Any binder to this site on the Escherichia coli sensor protein faces a problem of mixed chemistry. Oily side chains lie among charged ones, and a partner has to cover the former without stranding the latter away from water. Here a 74-residue minibinder was edited against that surface. All structures were computed, and every verdict on binding came from evaluating those modelled interfaces rather than from measurement.

Target sequence: MLRQLSYSASHDALTHLANRASFEKQLRILLQTVNSTHQRHALVFIDLDRFKAVNDSAGHAAGDALLRELASLMLSMLRSSDVLARLGGDEFGLLLPDCNVESARFIATRIIQCRE

Starting binder: MSSSRRRRRLRISVKVLLLYPDDDDDDDDIAVEVELYPPDEDGEIVVEASSRRVTREELSRRGFSFDEARALLR

Backbone model:
Amino acid sequence: MLRQLSYSASHDALTHLANRASFEKQLRILLQTVNSTHQRHALVFIDLDRFKAVNDSAGHAAGDALLRELASLMLSMLRSSDVLARLGGDEFGLLLPDCNVESARFIATRIIQCRE
Amino acid sequence: MSSSRRRRRLRISVKVLLLYPDDDDDDDDIAVEVELYPPDEDGEIVVEASSRRVTREELSRRGFSFDEARALLR
Repeated sequence: MLRQLSYSASHDALTHLANRASFEKQLRILLQTVNSTHQRHALVFIDLDRFKAVNDSAGHAAGDALLRELASLMLSMLRSSDVLARLGGDEFGLLLPDCNVESARFIATRIIQCRE
Repeated sequence: MSSSRRRRRLRISVKVLLLYPDDDDDDDDIAVEVELYPPDEDGEIVVEASSRRVTREELSRRGFSFDEARALLR
């Protein structure tokens, strides 16, 4: 029984992305390797400004759809080693192991330029 | 006819934290570099950067959580 609930303990129910707890665990693991591997990593926080206004004006179903669309779009940009998580109602986290400055900026720029 | 440049647009704010190895071999610190990509009025990307050293002991005791990473962006 508890094992059947392990997926919901690690994943967001709306987007099926990793949840906050899973993200924090994976971040902690990655940070343990920074000095020993000499690899560069990127940690990206994504906030949806005025998301509450979307819910208030177009309803929660529209807000939920927006979150799913953004999750799908961001996943399409990522390597299999990358971790995307929904951390809260209007926040996402992105963990990019072994990622240089220019790659991180490219991904951040694409996310900022998302439609709608 | 232009229907709406004033449509409510979802603005996406992105904060990037770059994690680099520390050059000091005897130190428990991890060098942290922060880039911030807040939305601007015309959609241009604005980058703010700061750096901070965080000790390995500090990370081990509490863990480097999402909230702690966000605190570095102040």

The starting design, which served as the initial lead, could not be placed on the target with confidence.

## Trial 1: I12Q + R70A

I12Q + R70A was predicted to weaken binding. It put a polar amide in the binder's first strand and removed a positive charge from its second helix. Neither version docked convincingly, so there were no contacts to explain the loss.

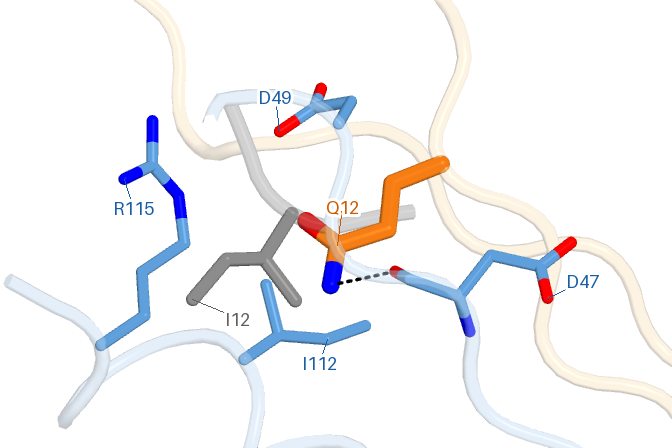
I12Q near target Asp47, Asp49, Ile112 and Arg115, with the old binder laid onto the new pose (old side chain gray, new one orange, target residues blue). Here and below, any dashes link polar atoms that lie close in one sampled model; the discussion ignores those that don't recur across predictions.

## Trial 2: V14K

V14K gave a poorer predicted binder. A branched hydrophobe that suits strands became a flexible, charged lysine. That could have destabilized the first strand, though the placement remained too uncertain to tell.

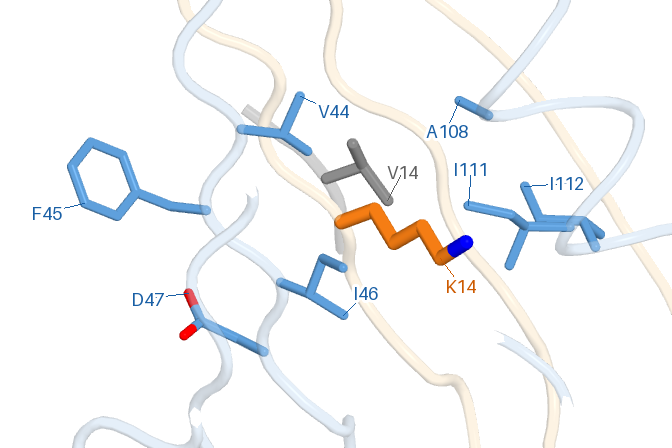
V14K with target Val44, Phe45, Ile46, Asp47, Ala108, Ile111 and Ile112.

## Trial 3: V16I + L19Q

Predicted binding weakened with V16I + L19Q. Both lay in the first strand, one adding a little bulk and the other polarity. With no dependable pose, neither could be singled out.

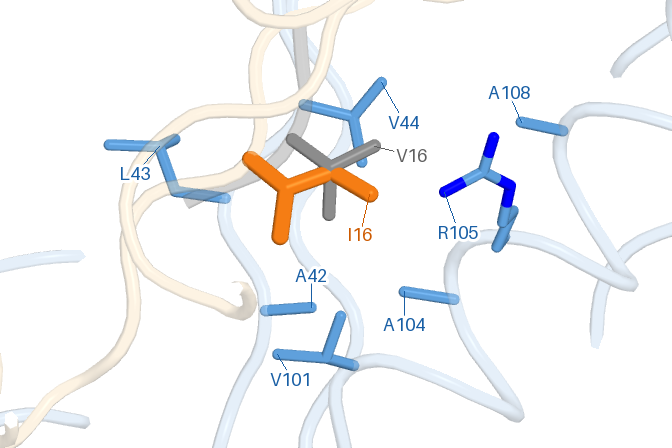
V16I beside target Ala42, Leu43, Val44, Val101, Ala104, Arg105 and Ala108.

## Trial 4: S13N + L19K

S13N + L19K was also a poorer predicted binder than the current lead. The first strand gained an asparagine, which generally favors turns, and a charge in place of leucine. The docking stayed unresolved.

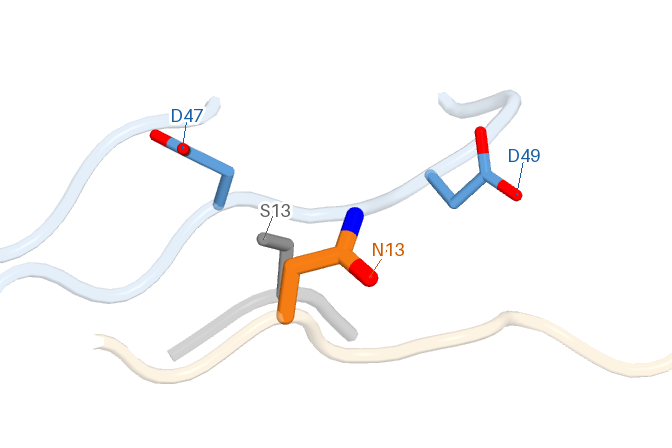
S13N near target Asp47 and Asp49.

## Trial 5: P21D + F64Q

P21D + F64Q left predicted binding about the same. A loop proline became acidic, and the first helix traded an aromatic ring for an amide. No credible interface emerged, and the pair was not kept.

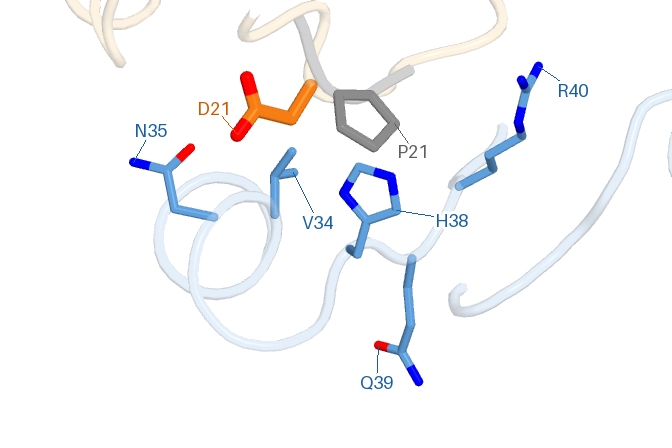
P21D with target Val34, Asn35, His38, Gln39 and Arg40.

## Trial 6: L17P

L17P was predicted to weaken binding. Proline lacks the backbone NH that a strand uses for pairing, so damage to the first strand was plausible, but there was no reliable complex to confirm it.

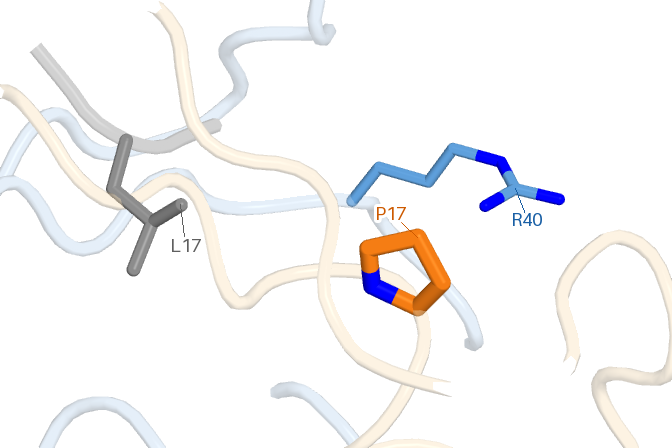
L17P near target Arg40, with the old binder laid onto the new pose.

## Trial 7: L19Q + I45V

L19Q + I45V made a poorer predicted binder. The polar strand substitution was now paired with a shortened loop hydrophobe, and again the binder found no definite seat.

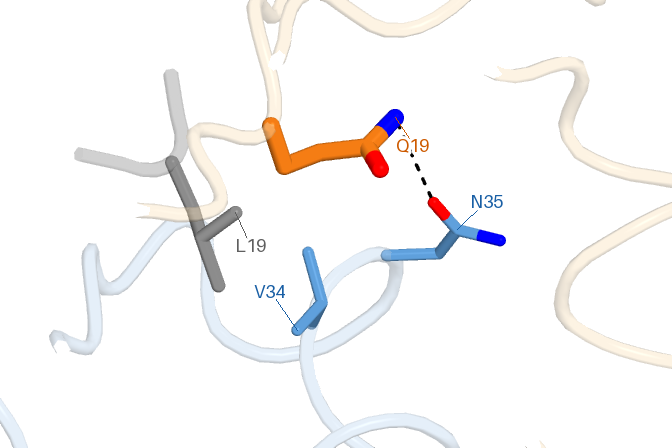
L19Q near target Val34 and Asn35, with the old binder laid onto the new pose.

## Trial 8: L19H + P21T

With L19H + P21T, predicted binding fell. The edits put an imidazole in the first strand and loosened the following loop, without producing a trustworthy pose. Every polar replacement of binder Leu19 had accompanied a loss, suggesting a preference for a hydrophobe, although none was tested alone.

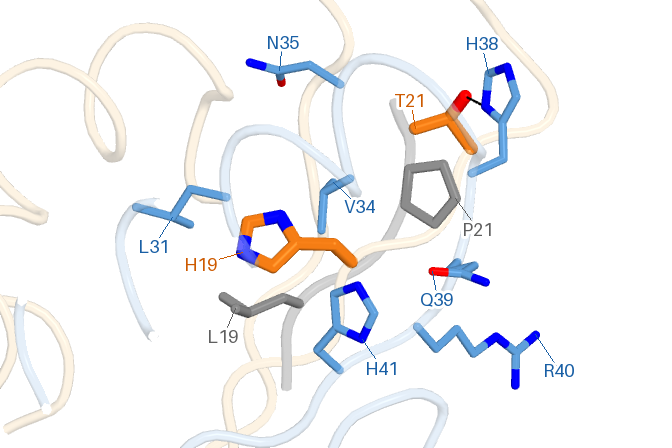
L19H + P21T with target Leu31, Val34, Asn35, His38, Gln39, Arg40 and His41.

## Trial 9: K15L + S60L

K15L + S60L was predicted to strengthen binding greatly, and it became the current lead. The binder now took up a well-defined position. Leu15, in its first strand, made a backbone-to-backbone hydrogen bond with target Phe45 and rested against that residue. Leu60, in its first helix, lay against Leu27, Arg28 and Leu31 of a target helix.

Leucine presumably suited these oily patches better than a charged lysine or a small, polar serine. Since lysine could make the same backbone bond, any benefit at position 15 more likely came from side-chain fit. The edits arrived together, so the credit could not be divided.

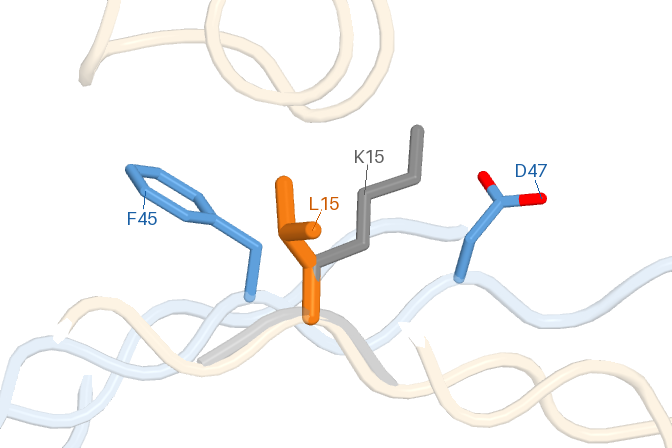
K15L beside target Phe45 and Asp47.

## Trial 10: P39L

P39L produced a much poorer predicted binder. In this binder loop, proline had only grazed target Asp49, whereas leucine leaned on target Ile112. Other contacts appeared too, while binder Ile30 left target Val34. These changes hardly explained so large a loss; perhaps the loop needed proline's rigidity.

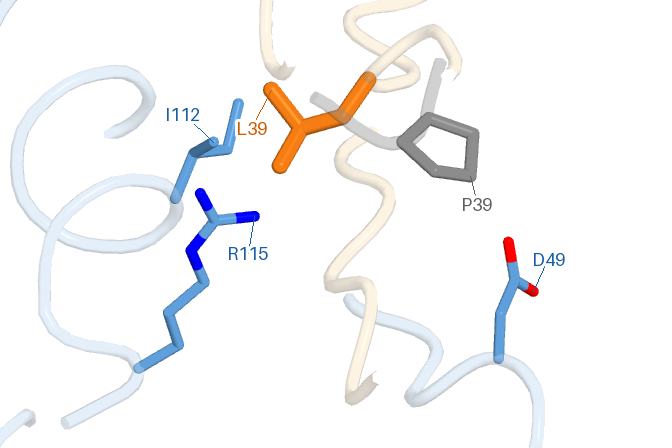
P39L with target Asp49, Ile112 and Arg115.

## Trial 11: R56F + F66R

R56F + F66R was predicted to weaken binding sharply. Binder Arg56, in the first helix, had lain against target Leu31 and hydrogen-bonded to its backbone. Binder Phe66, in the second helix, had covered target Phe45, Asp47 and Glu91, its backbone bonding to Glu91.

Neither replacement held a lasting contact, and the pose moved, with binder Leu59 and Leu60 losing target Leu31 and Leu27, respectively. A phenyl ring cannot donate arginine's hydrogen bond, and arginine probably matched the target's phenylalanine poorly. Either could have caused the loss.

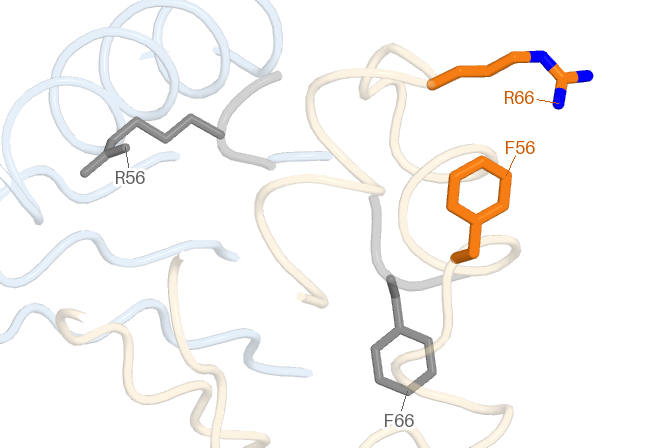
R56F + F66R, with the old binder laid onto the new pose and no target residue near enough to draw.

## Trial 12: L60K + F66E

L60K + F66E was a far poorer predicted binder, and the complex lost its defined pose. Charges had replaced the leucine on the target's Leu27 and Leu31 and the ring on its Phe45. Glutamate may also have been repelled by target Asp47 and Glu91. Both charges had now fared badly at binder position 66, consistent with a need for a hydrophobe, though each came with another edit.

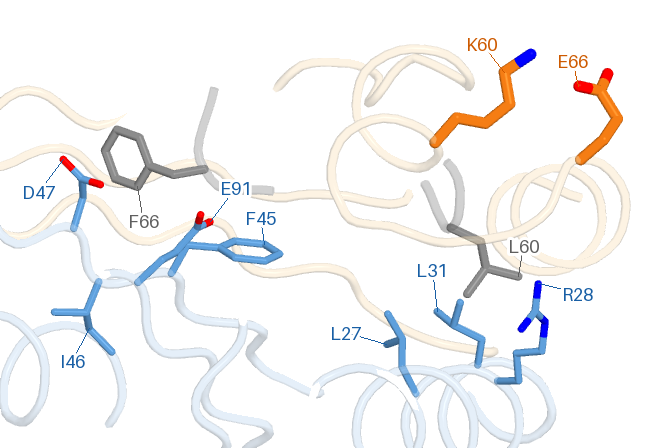
L60K + F66E laid onto the earlier design's pose, with target Leu27, Arg28, Leu31, Phe45, Ile46, Asp47 and Glu91.

## Trial 13: R8K

R8K made little difference to predicted binding and was not kept. The arginine, in a binder loop, had no persistent partner, and lysine merely brushed target Glu116. Binder Arg11 gained a salt bridge to target Asp49 without evident benefit. The swap preserved charge at a peripheral position, which probably explained the tolerance.

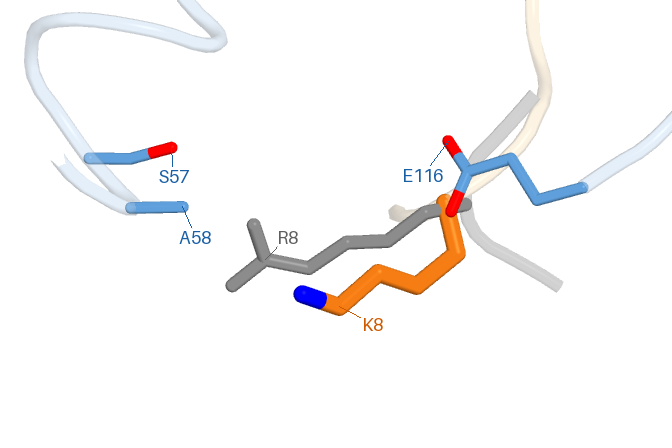
R8K near target Ser57, Ala58 and Glu116.

## Trial 14: Y37I + D40E

Y37I + D40E weakened predicted binding substantially. Tyr37, in the binder's second strand, had spanned target Ala108 and Ile112, but isoleucine reached only Ile112. Asp40, in a binder loop, had touched Ile112 and formed a salt bridge with target Arg115, and glutamate kept neither contact. Binder Val14 also lost target Ile111. Reach and shape seemed to matter here, since retaining hydrophobicity and charge was not enough.

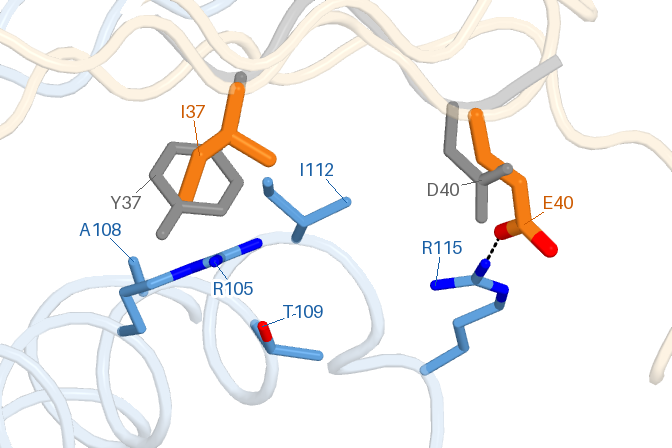
Y37I + D40E with target Arg105, Ala108, Thr109, Ile112 and Arg115.

## Trial 15: I30Y

I30Y made the design a much poorer predicted binder. Isoleucine in the second strand had sat against target Val34. Tyrosine kept that contact and added packing and a hydrogen bond to target Leu31, the bond going to its backbone.

Meanwhile, binder Arg56 lost its own bond to that backbone, binder Asp22 lost its bond to target Asn35, and binder Phe66 left target Glu91. The larger ring may have displaced better interactions than it supplied.

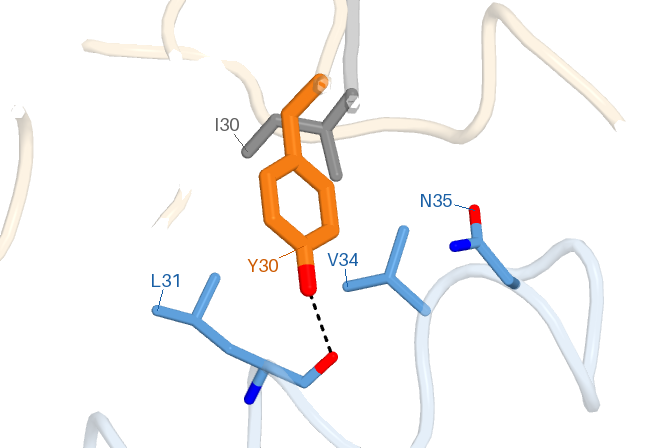
I30Y beside target Leu31, Val34 and Asn35.

## Trial 16: Y20P + P39L

Y20P + P39L was predicted to weaken binding markedly. Tyr20, in the binder's first strand, had rested on target Arg40, while proline only skimmed target Val34 and Gln39. In the loop, Leu39 found no stable partner. Binder Leu15 also stopped packing against target Phe45, and binder Glu35 left target Arg105. Proline may have distorted the strand, but P39L had been costly alone, so the share due to Y20P was unclear.

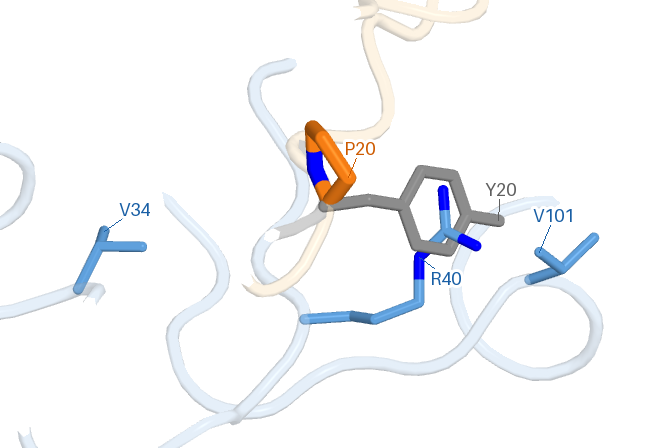
Y20P with target Val34, Arg40 and Val101.

## Trial 17: F64Q

F64Q gave a better predicted binder and became the current lead. Phe64, in the first helix, had packed against target Phe23, Glu24 and Leu27. Glutamine gave up all of that and retained only the backbone hydrogen bond to target Arg20.

The gains lay elsewhere. Binder Arg8 and Leu10 paired their backbones with target Glu116 and Cys114, respectively, and Leu10 settled against target Arg115, although binder Arg11 and Phe66 lost some packing. Removing the ring may have let the binder seat differently. The same edit had shown no benefit alongside P21D in trial 5, when there was no defined interface to adjust.

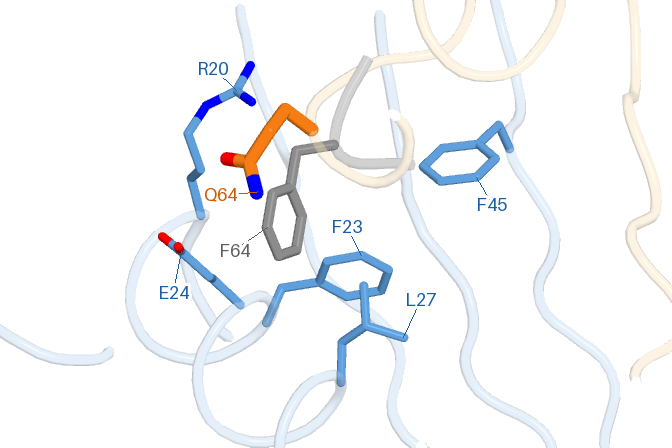
F64Q with target Arg20, Phe23, Glu24, Leu27 and Phe45.

## Trial 18: P39L

Applied to the current lead, P39L was predicted to weaken binding severely. The loop proline had no consistent target contact, and leucine again reached target Ile112. Binder Arg11 and Phe66 recovered their packing, but the backbone bonds from binder Arg8 and Leu10 disappeared. All variants carrying Leu39 had fared badly, whether or not it touched the target, which pointed to a structural role for proline.

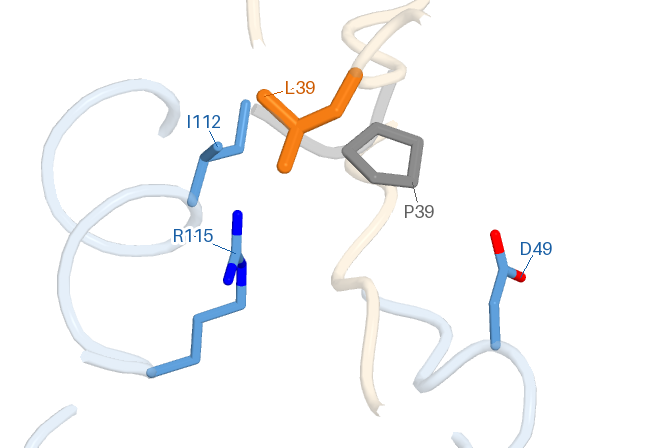
P39L near target Asp49, Ile112 and Arg115.

## What the target wants

The best design came from trial 17 and carried K15L + S60L + F64Q. It was a far better predicted binder than the start, with a confidently modelled interface.

Final binder: MSSSRRRRRLRISVLVLLLYPDDDDDDDDIAVEVELYPPDEDGEIVVEASSRRVTREELLRRGQSFDEARALLR

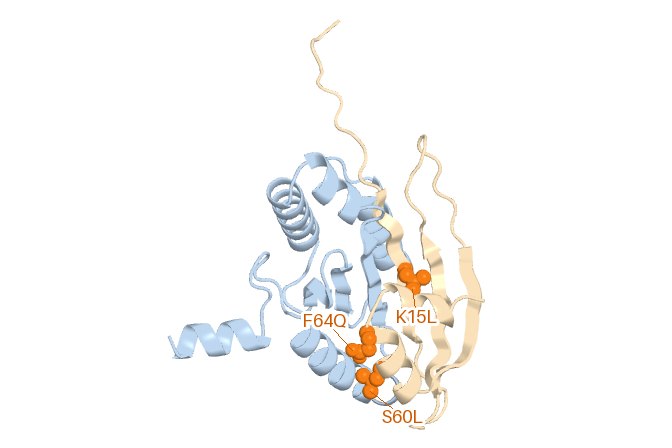
The whole final complex, with the target pale blue, the binder pale orange and side chains that differ from the start as orange spheres.

The predictions favored a binder strand running along the target's own, with binder Arg11, Ser13, Leu15, Leu17 and Leu19 pairing through the backbone with target Asp49, Asp47, Phe45, Leu43 and His41, respectively. Its hydrophobes supplied the packing: Ile12 on target Leu48, Leu70 and Ile111, Val14 on target Ile46, Ala108, Ile111 and Ile112, and Leu15 and Leu17 on target Phase-independent aromatic surface at Phe45.

Around that strand, the models favored leucine at binder position 60 and arginine at 56 against the target helix bearing Leu31, a compact hydrophobe at 30 against target Val34, and phenylalanine at 66 over target Phe45. Binder Tyr37 and Asp40 suited the region around target Ile112, while binder Glu33 and Glu35 formed salt bridges with target Arg105. Several of these preferences rested on paired edits or on contacts alone.

The predictions argued against charges at binder positions 14, 60 and 66, prolines in the first strand, tyrosine at 30 and leucine in place of Pro39. They also preferred glutamine to phenylalanine at 64. Extra packing by one side chain was no guarantee of better predicted binding when backbone hydrogen bonds were lost elsewhere.